Researcher: How does a nanobody cover a broad patch of aliphatic and aromatic side chains while satisfying the polar groups around its edge? That is the problem posed by this site on an AraC family transcriptional regulator from Cyanophyceae.

The target sequence, possibly a single domain, is: MTDQPSLFLKKEWQDITVEYGLLESVGDFEFAMPKHAISVAFIPHDRVTWSVDGRKQTTALPAGSAFLYSDREFVWHHREKASEYVTLYLDPDYLKQTAVENNLPSETRLTHRVIFPDPTITQVTH

The starting nanobody is: EVQLVESGGGLVQAGGSLRLSCVASGISISRLVLAWYRQPPGNERDWVATIVLALTLYADSVKGRFTVSRDNAKNTLYLQMNSLEPEDTATYYCWDILGDIWGQGTLVTVSS

Backbone model:
């Protein structure tokens, strides 16, 4: 199901498009991002559930946590409250250059995952 | 190797000001999605601010008091903290969201 945000800001820069808004609806949402994307969530959630490739994961989502989205993976997402967010849509050239600057292959892709503000645990998918 | 190093922490009285720095090495800061977080003693890390290109977003608790800026020539992210309160006491970290790289932190103590 597609959610309709209240957009506070949408701006395009050379390599990145930024959306800042509020998703007021709750429940289940299915989507595939047209580009690699990073979303930062500002409202804490006690429980967010998502799945990629049919495997569900449920976790608390502290304020400032980030979701990474691949440009070709189908994502299901469940939330129990509104989500205030910023989403960065990354142009392929930006991602390629950033990967090279970090000594990674130029075809490095983001994988769908959650990044928490916790330095002791890093979730990395190869 | 990519590193982020915070500095500028210290002891300051309530109402005072302090500027924190986060110096990046091994990567250009101009293309990063960067955030400041803070960890009060005995507590979890709290989001403070995020900078994406020219867009800055702030936690409600620091709006109007804290300002994030970037100096690309020095490869440095700044956090200007004004009107400090004892509740701002924490270790402050910068975070490169795309690389999932954290600095080691810098301690800010605000006394009454």

Modeller: All the structures and outcomes here are computed predictions, and none is a measurement. Numbering is sequential along each chain and follows no antibody scheme. Each trial mutates the parent sequence, meaning the best binder so far, and mutations carry forward only when the variant scores above it.

Researcher: The first trial pairs L32G in CDR1 with L53P in CDR2. L32 grazes target Y94, and L53 rests against target W13 and I16. What happens?

Modeller: The variant scores far above the start and becomes the parent sequence. P53 keeps both partners and adds target V18, G32 still grazes target Y94, and binder L98 gains contact with target T98. Proline may stiffen the loop against this nonpolar patch, though the two mutations' effects cannot be separated.

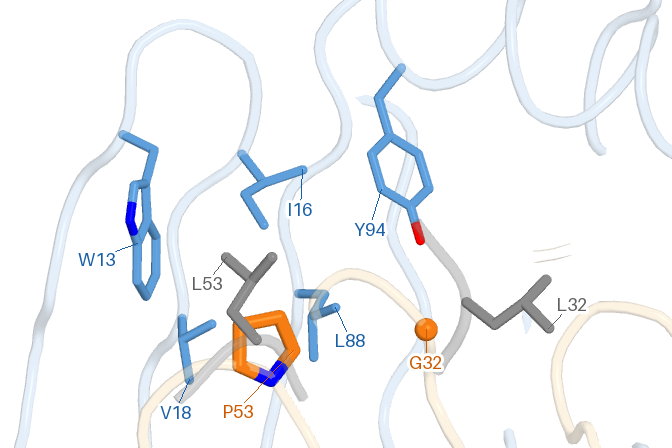
L53P and L32G, with old side chains in gray, new ones in orange, and target W13, I16, V18 and Y94 in blue. Here and below, any dashes link polar atoms that lie close in one sampled model; only those that persist from model to model count as bonds in the text.

Researcher: What about S30E, P53L and A54Q? S30 has no consistent partner, P53 contacts target W13, I16 and V18, and A54 meets target K11 and W13.

Modeller: Together they underperform badly in silico. No reliable binding geometry emerges, so contacts cannot explain the result. Losing proline's rigidity may contribute.

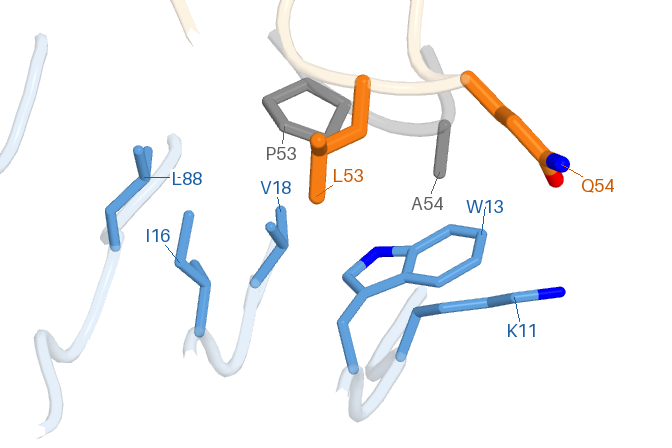
P53L and A54Q beside target K11, W13, I16 and V18.

Researcher: Take T50V, P53F and L57Y. T50 lies against target F42, P53 against target W13, I16 and V18, and L57 against target Y20 and F42.

Modeller: That combination is far inferior by the score, and the nanobody's placement is uncertain. Two new aromatic rings might crowd CDR2 against the target's strands.

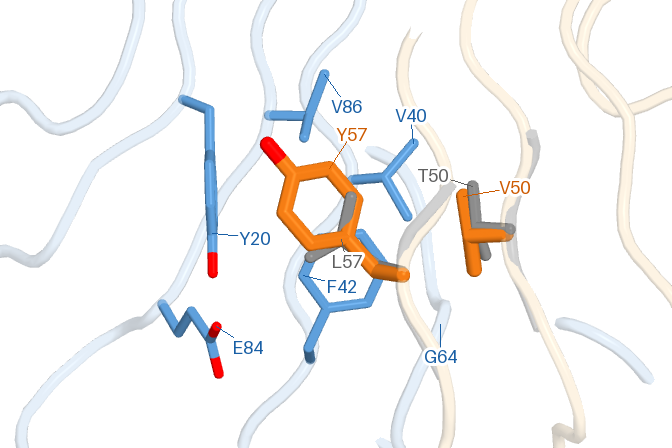
L57Y and T50V, laid onto the parent sequence's pose, near target Y20, V40 and F42.

Researcher: How do V52L and D100T fare? V52 sits on target V86 and L88, while D100 in CDR3 touches target I115.

Modeller: They are predicted to destabilize the complex severely, leaving no dependable pose. Leucine may be too long for valine's space, or the aspartate may help shape CDR3.

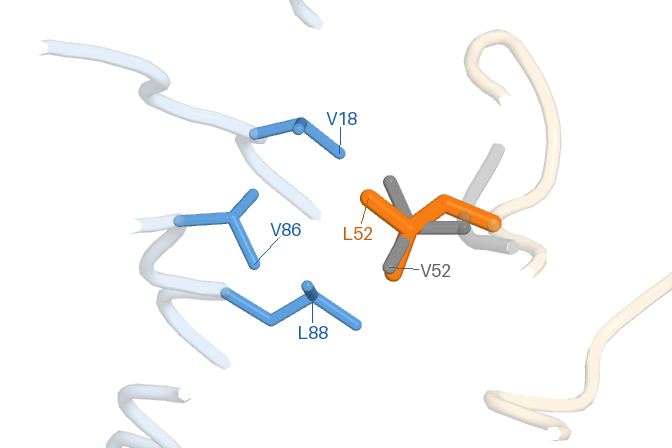
V52L among target V18, V86 and L88.

Researcher: Now P53E with L98F. P53 covers target W13, I16 and V18, and L98 in CDR3 contacts target I38 and T98.

Modeller: This pair scores far below the parent sequence. There is no trustworthy structure to inspect, but a carboxylate on a nonpolar patch would probably pay heavily for shedding its water.

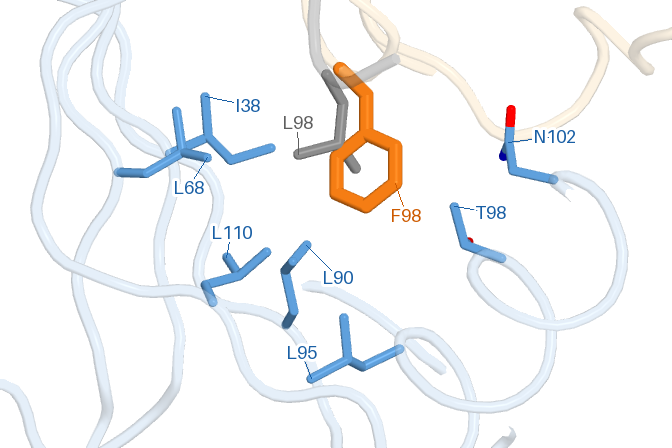
L98F with target I38, L95, T98 and L110.

Researcher: And L98F alone, replacing that same leucine against target I38 and T98?

Modeller: It outperforms the parent sequence in silico and is carried forward. F98 keeps target T98 and trades target I38 for L95 and L110. The larger ring probably fills the hydrophobic space beside the target's helix better. This also points to P53E as the cause of the previous trial's drop.

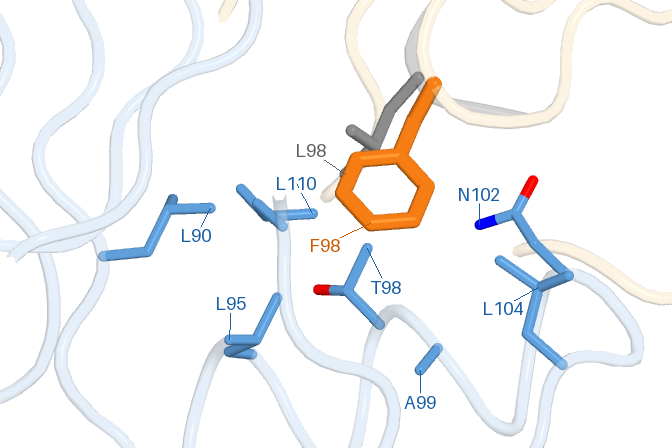
L98F near target L90, L95, T98 and L110.

Researcher: Consider A54M and F98Y. A54 now touches target W13, and F98 nestles among target L95, T98 and L110.

Modeller: By the score, the variant is much inferior. M54 still meets target W13, and binder L57 adds target V86. Y98 keeps target L110 but leaves L95 and T98 for L68. Its hydroxyl may be unwelcome among leucines, although the methionine could share the blame.

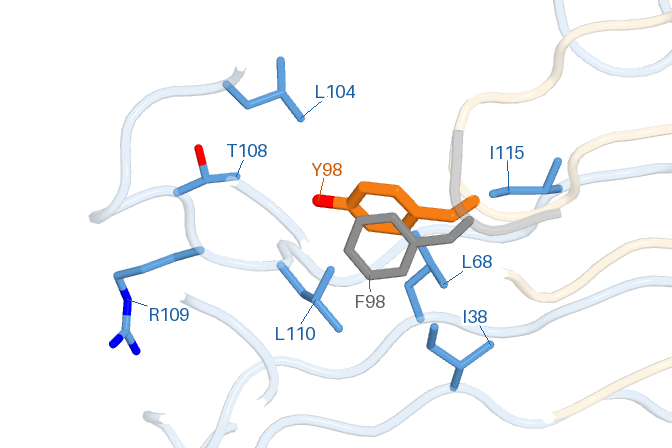
F98Y alongside target I38, L68 and L110.

Researcher: What of T50V, L55T and F98W? T50 contacts target V40 and F42, L55 contacts target L9 and Y20, and F98 contacts target L95, T98 and L110.

Modeller: A large destabilization of the complex is predicted. V50 loses target V40, T55 loses target Y20, and W98 exchanges target L95 for I38 and L90. Among other changes, binder Y37 loses its hydrogen bond to the backbone of target A63. The bulky indole may displace its neighbours while threonine thins the hydrophobic cover.

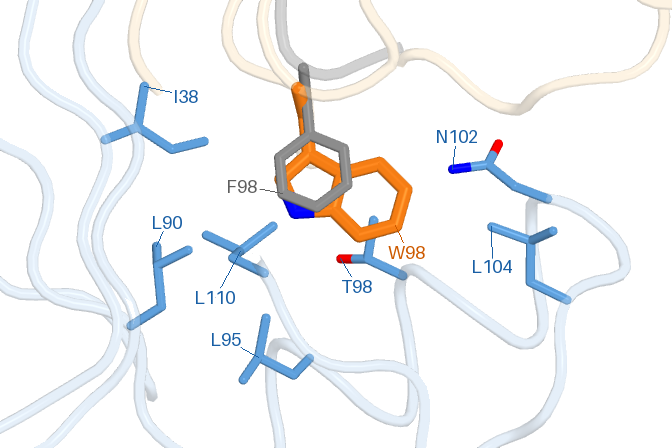
F98W amid target I38, L90, T98 and L110.

Researcher: In CDR1 there are G26Q, S28T and G32A. G26 and S28 only brush target E101, and G32 has no regular partner.

Modeller: The variant is superior by the score, so all three join the parent sequence. Q26 hydrogen-bonds to the backbone of target E101, T28 bonds to that glutamate through both backbone and side chain, and A32 lightly touches target Y94. The new bonds plausibly secure the polar rim, but no mutation is isolated.

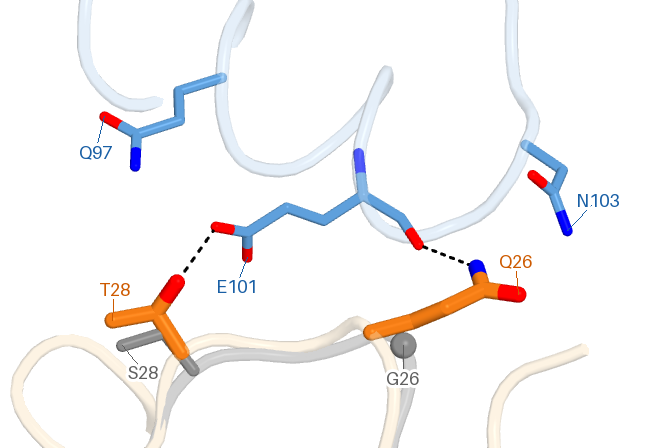
G26Q and S28T beside target Q97, E101 and N103.

Researcher: What follows from I27V and V52I? I27 leans on target E101, and V52 on target V86 and L88.

Modeller: They score far below the parent sequence. I52 adds target V18, but V27 scarcely reaches target E101, and binder Q26 loses its hydrogen bond there. A loosened rim may outweigh the added contact, or isoleucine may itself crowd CDR2.

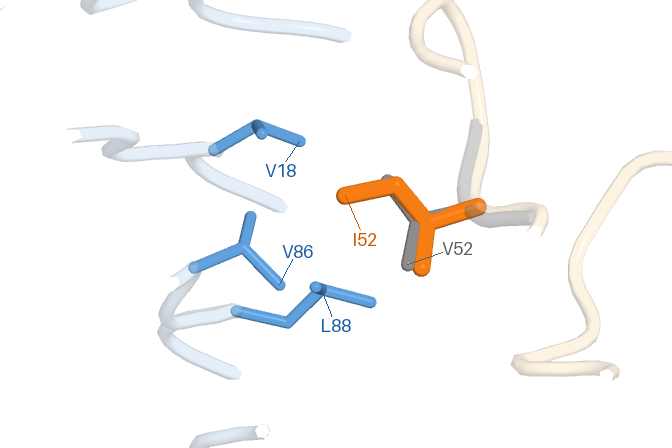
V52I with target V18, V86 and L88.

Researcher: Suppose the mutations are Q26W and V52W. Q26 bonds to the backbone of target E101, and V52 rests on target V86 and L88.

Modeller: In silico, the pair underperforms by a wide margin and has no settled placement. Tryptophan probably overfills position 52, and the glutamine's hydrogen bond may be missed too.

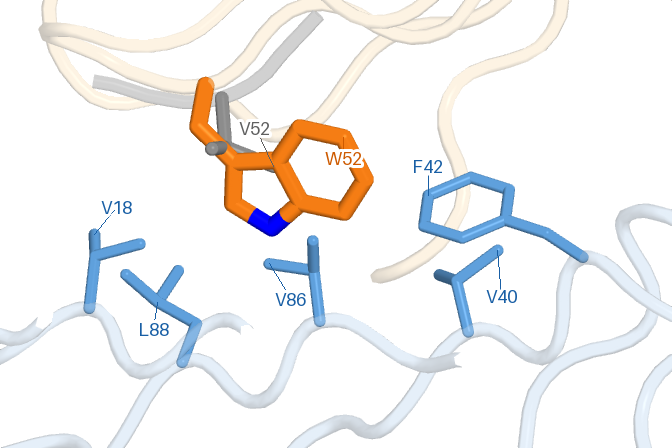
V52W near target V18, F42, V86 and L88.

Researcher: How about Q26S, P53V and G99A? Q26 has that bond to target E101, P53 now contacts target I16, and G99 skims target N102.

Modeller: These are predicted to destabilize the complex greatly. With the geometry unresolved, I can only suggest that replacing both a proline and a glycine alters the loops' preferred shapes.

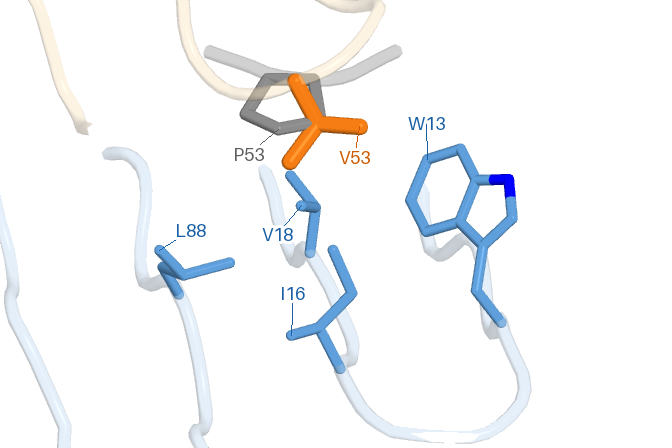
P53V beside target W13, I16 and V18.

Researcher: I97K comes alone. I97 in CDR3 makes only glancing contact with target I38, V40, G64, A66 and I115.

Modeller: It scores far below the parent sequence, with no credible pose. Those surroundings are largely nonpolar, so lysine probably buries a charge without a partner. Even a lightly contacting position can be selective.

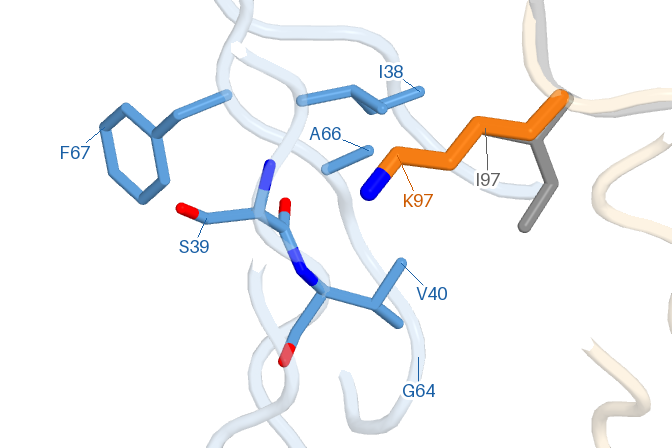
I97K, laid onto the parent sequence's pose, among target I38, V40, G64 and A66.

Researcher: Next are T28P, A32L and F98L. T28 hydrogen-bonds to target E101, A32 grazes target Y94, and F98 meets target L95, T98 and L110.

Modeller: The result is far inferior by the score. P28 and L32 have no lasting contacts, L98 rests only on target I38, and binder Q26 loses its bond to target E101. Proline lacks both threonine's hydroxyl and its backbone NH, so the rim likely weakens along with the CDR3 packing.

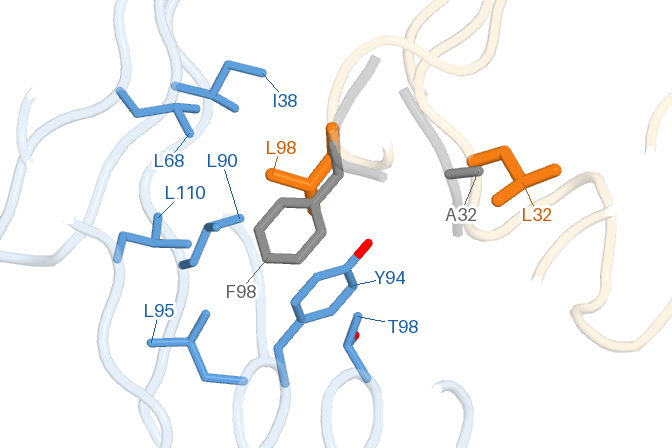
F98L and A32L with target I38, Y94, L95, T98 and L110.

Researcher: What do T28K, W95Y and I97L do? T28 bonds to target E101, W95 spans target I115, F116 and P117, and I97 brushes the patch around target V40.

Modeller: They underperform heavily in silico, and no clear binding mode appears. Tyrosine may cover less surface than tryptophan, and lysine lacks threonine's hydroxyl, but the cause stays open.

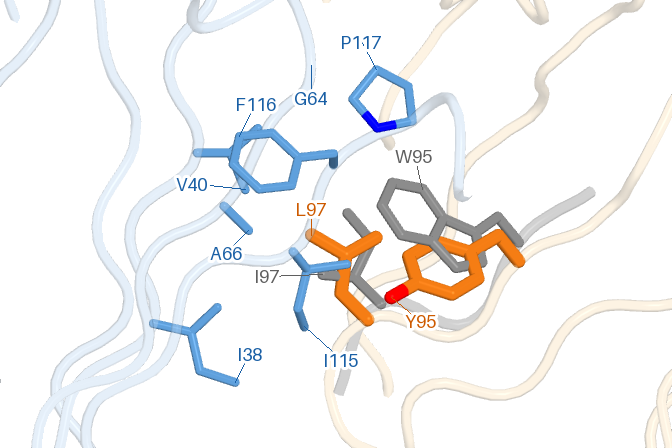
W95Y and I97L near target V40, I115, F116 and P117.

Researcher: Take R31Q, V52I and P53G. R31 forms a salt bridge with target D15, and both hydrogen-bonds to and lies against target Y94 and Q97. V52 contacts target V86 and L88, and P53 contacts target I16.

Modeller: The set is predicted to destabilize the complex sharply. The nanobody shifts, Q31 merely grazes target Q14 and Y94, and G53 loses steady contact, though I52 keeps valine's partners. Binder Q26 and T28 lose their bonds to target E101. Removing a charge pair while making CDR2 more flexible may let the interface slip.

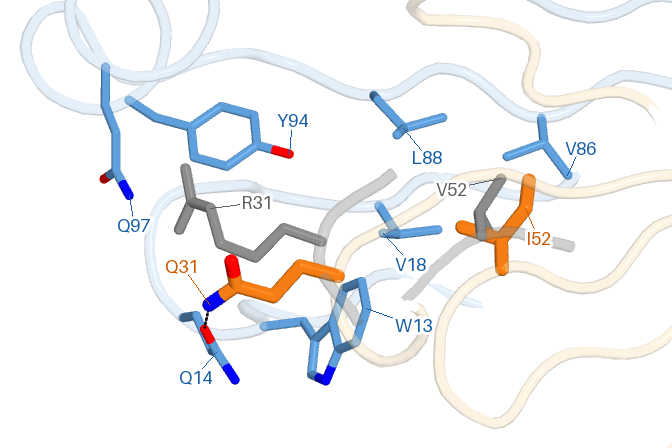
R31Q and V52I with target Q14, V86, L88, Y94 and Q97.

Researcher: And T28P, P53Q and F98L? T28 bonds to target E101, P53 touches target I16, and F98 sits among target L95, T98 and L110.

Modeller: This variant scores far below the parent sequence and cannot be placed reliably. Each CDR has a contacting residue replaced, so several losses may add up.

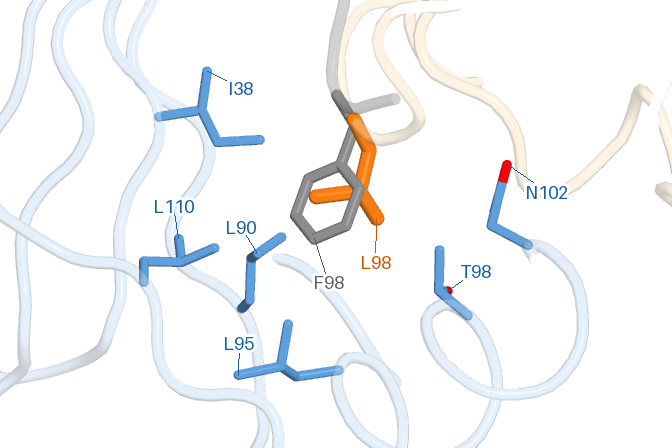
F98L beside target I38, L95, T98 and L110.

Researcher: Which design is best overall?

Modeller: The one from the ninth trial, which differs from the start by G26Q, S28T, L32A, L53P and L98F. It scores far above the start, and its interface is predicted with confidence.

Its sequence is: EVQLVESGGGLVQAGGSLRLSCVASQITISRAVLAWYRQPPGNERDWVATIVPALTLYADSVKGRFTVSRDNAKNTLYLQMNSLEPEDTATYYCWDIFGDIWGQGTLVTVSS

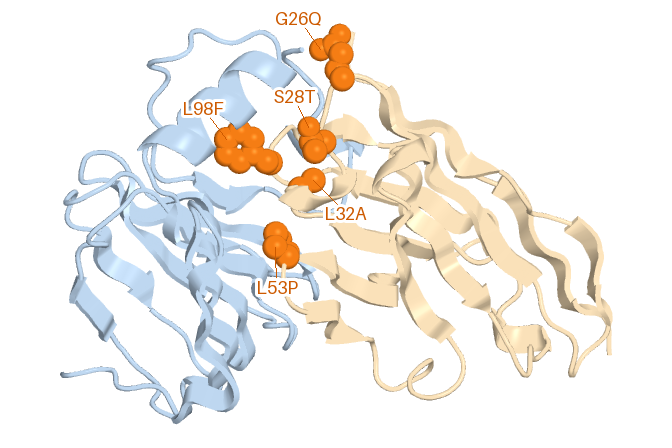
The whole final complex, with the target pale blue, the binder pale orange, and side chains that differ from the start as orange spheres.

Researcher: So what does this target want from a binder?

Modeller: The predictions favor a closely fitted hydrophobic centre. In the binder's CDR3, that means F98 against target L95, T98 and L110, W95 across target I115 to P117, and a nonpolar I97. In CDR2, it means compact V52 on target V86 and L88, rigid P53 by target I16, and T50, L55 and L57 covering target L9, Y20, V40 and F42. The binder's framework residues Y37, R45, W47 and W102 extend the interface, though no trial varies them.

At the rim, they favor hydrogen-bonding side chains at binder positions 26 and 28 for target E101, with I27 between them, a small residue at 32, and R31 paired with target D15.

They argue most directly against glutamate at binder position 53 and lysine at 97. With less certainty, because the mutations come in groups, they also disfavor enlarging V52, otherwise replacing P53, putting proline at 28, and exchanging F98 for tyrosine or tryptophan.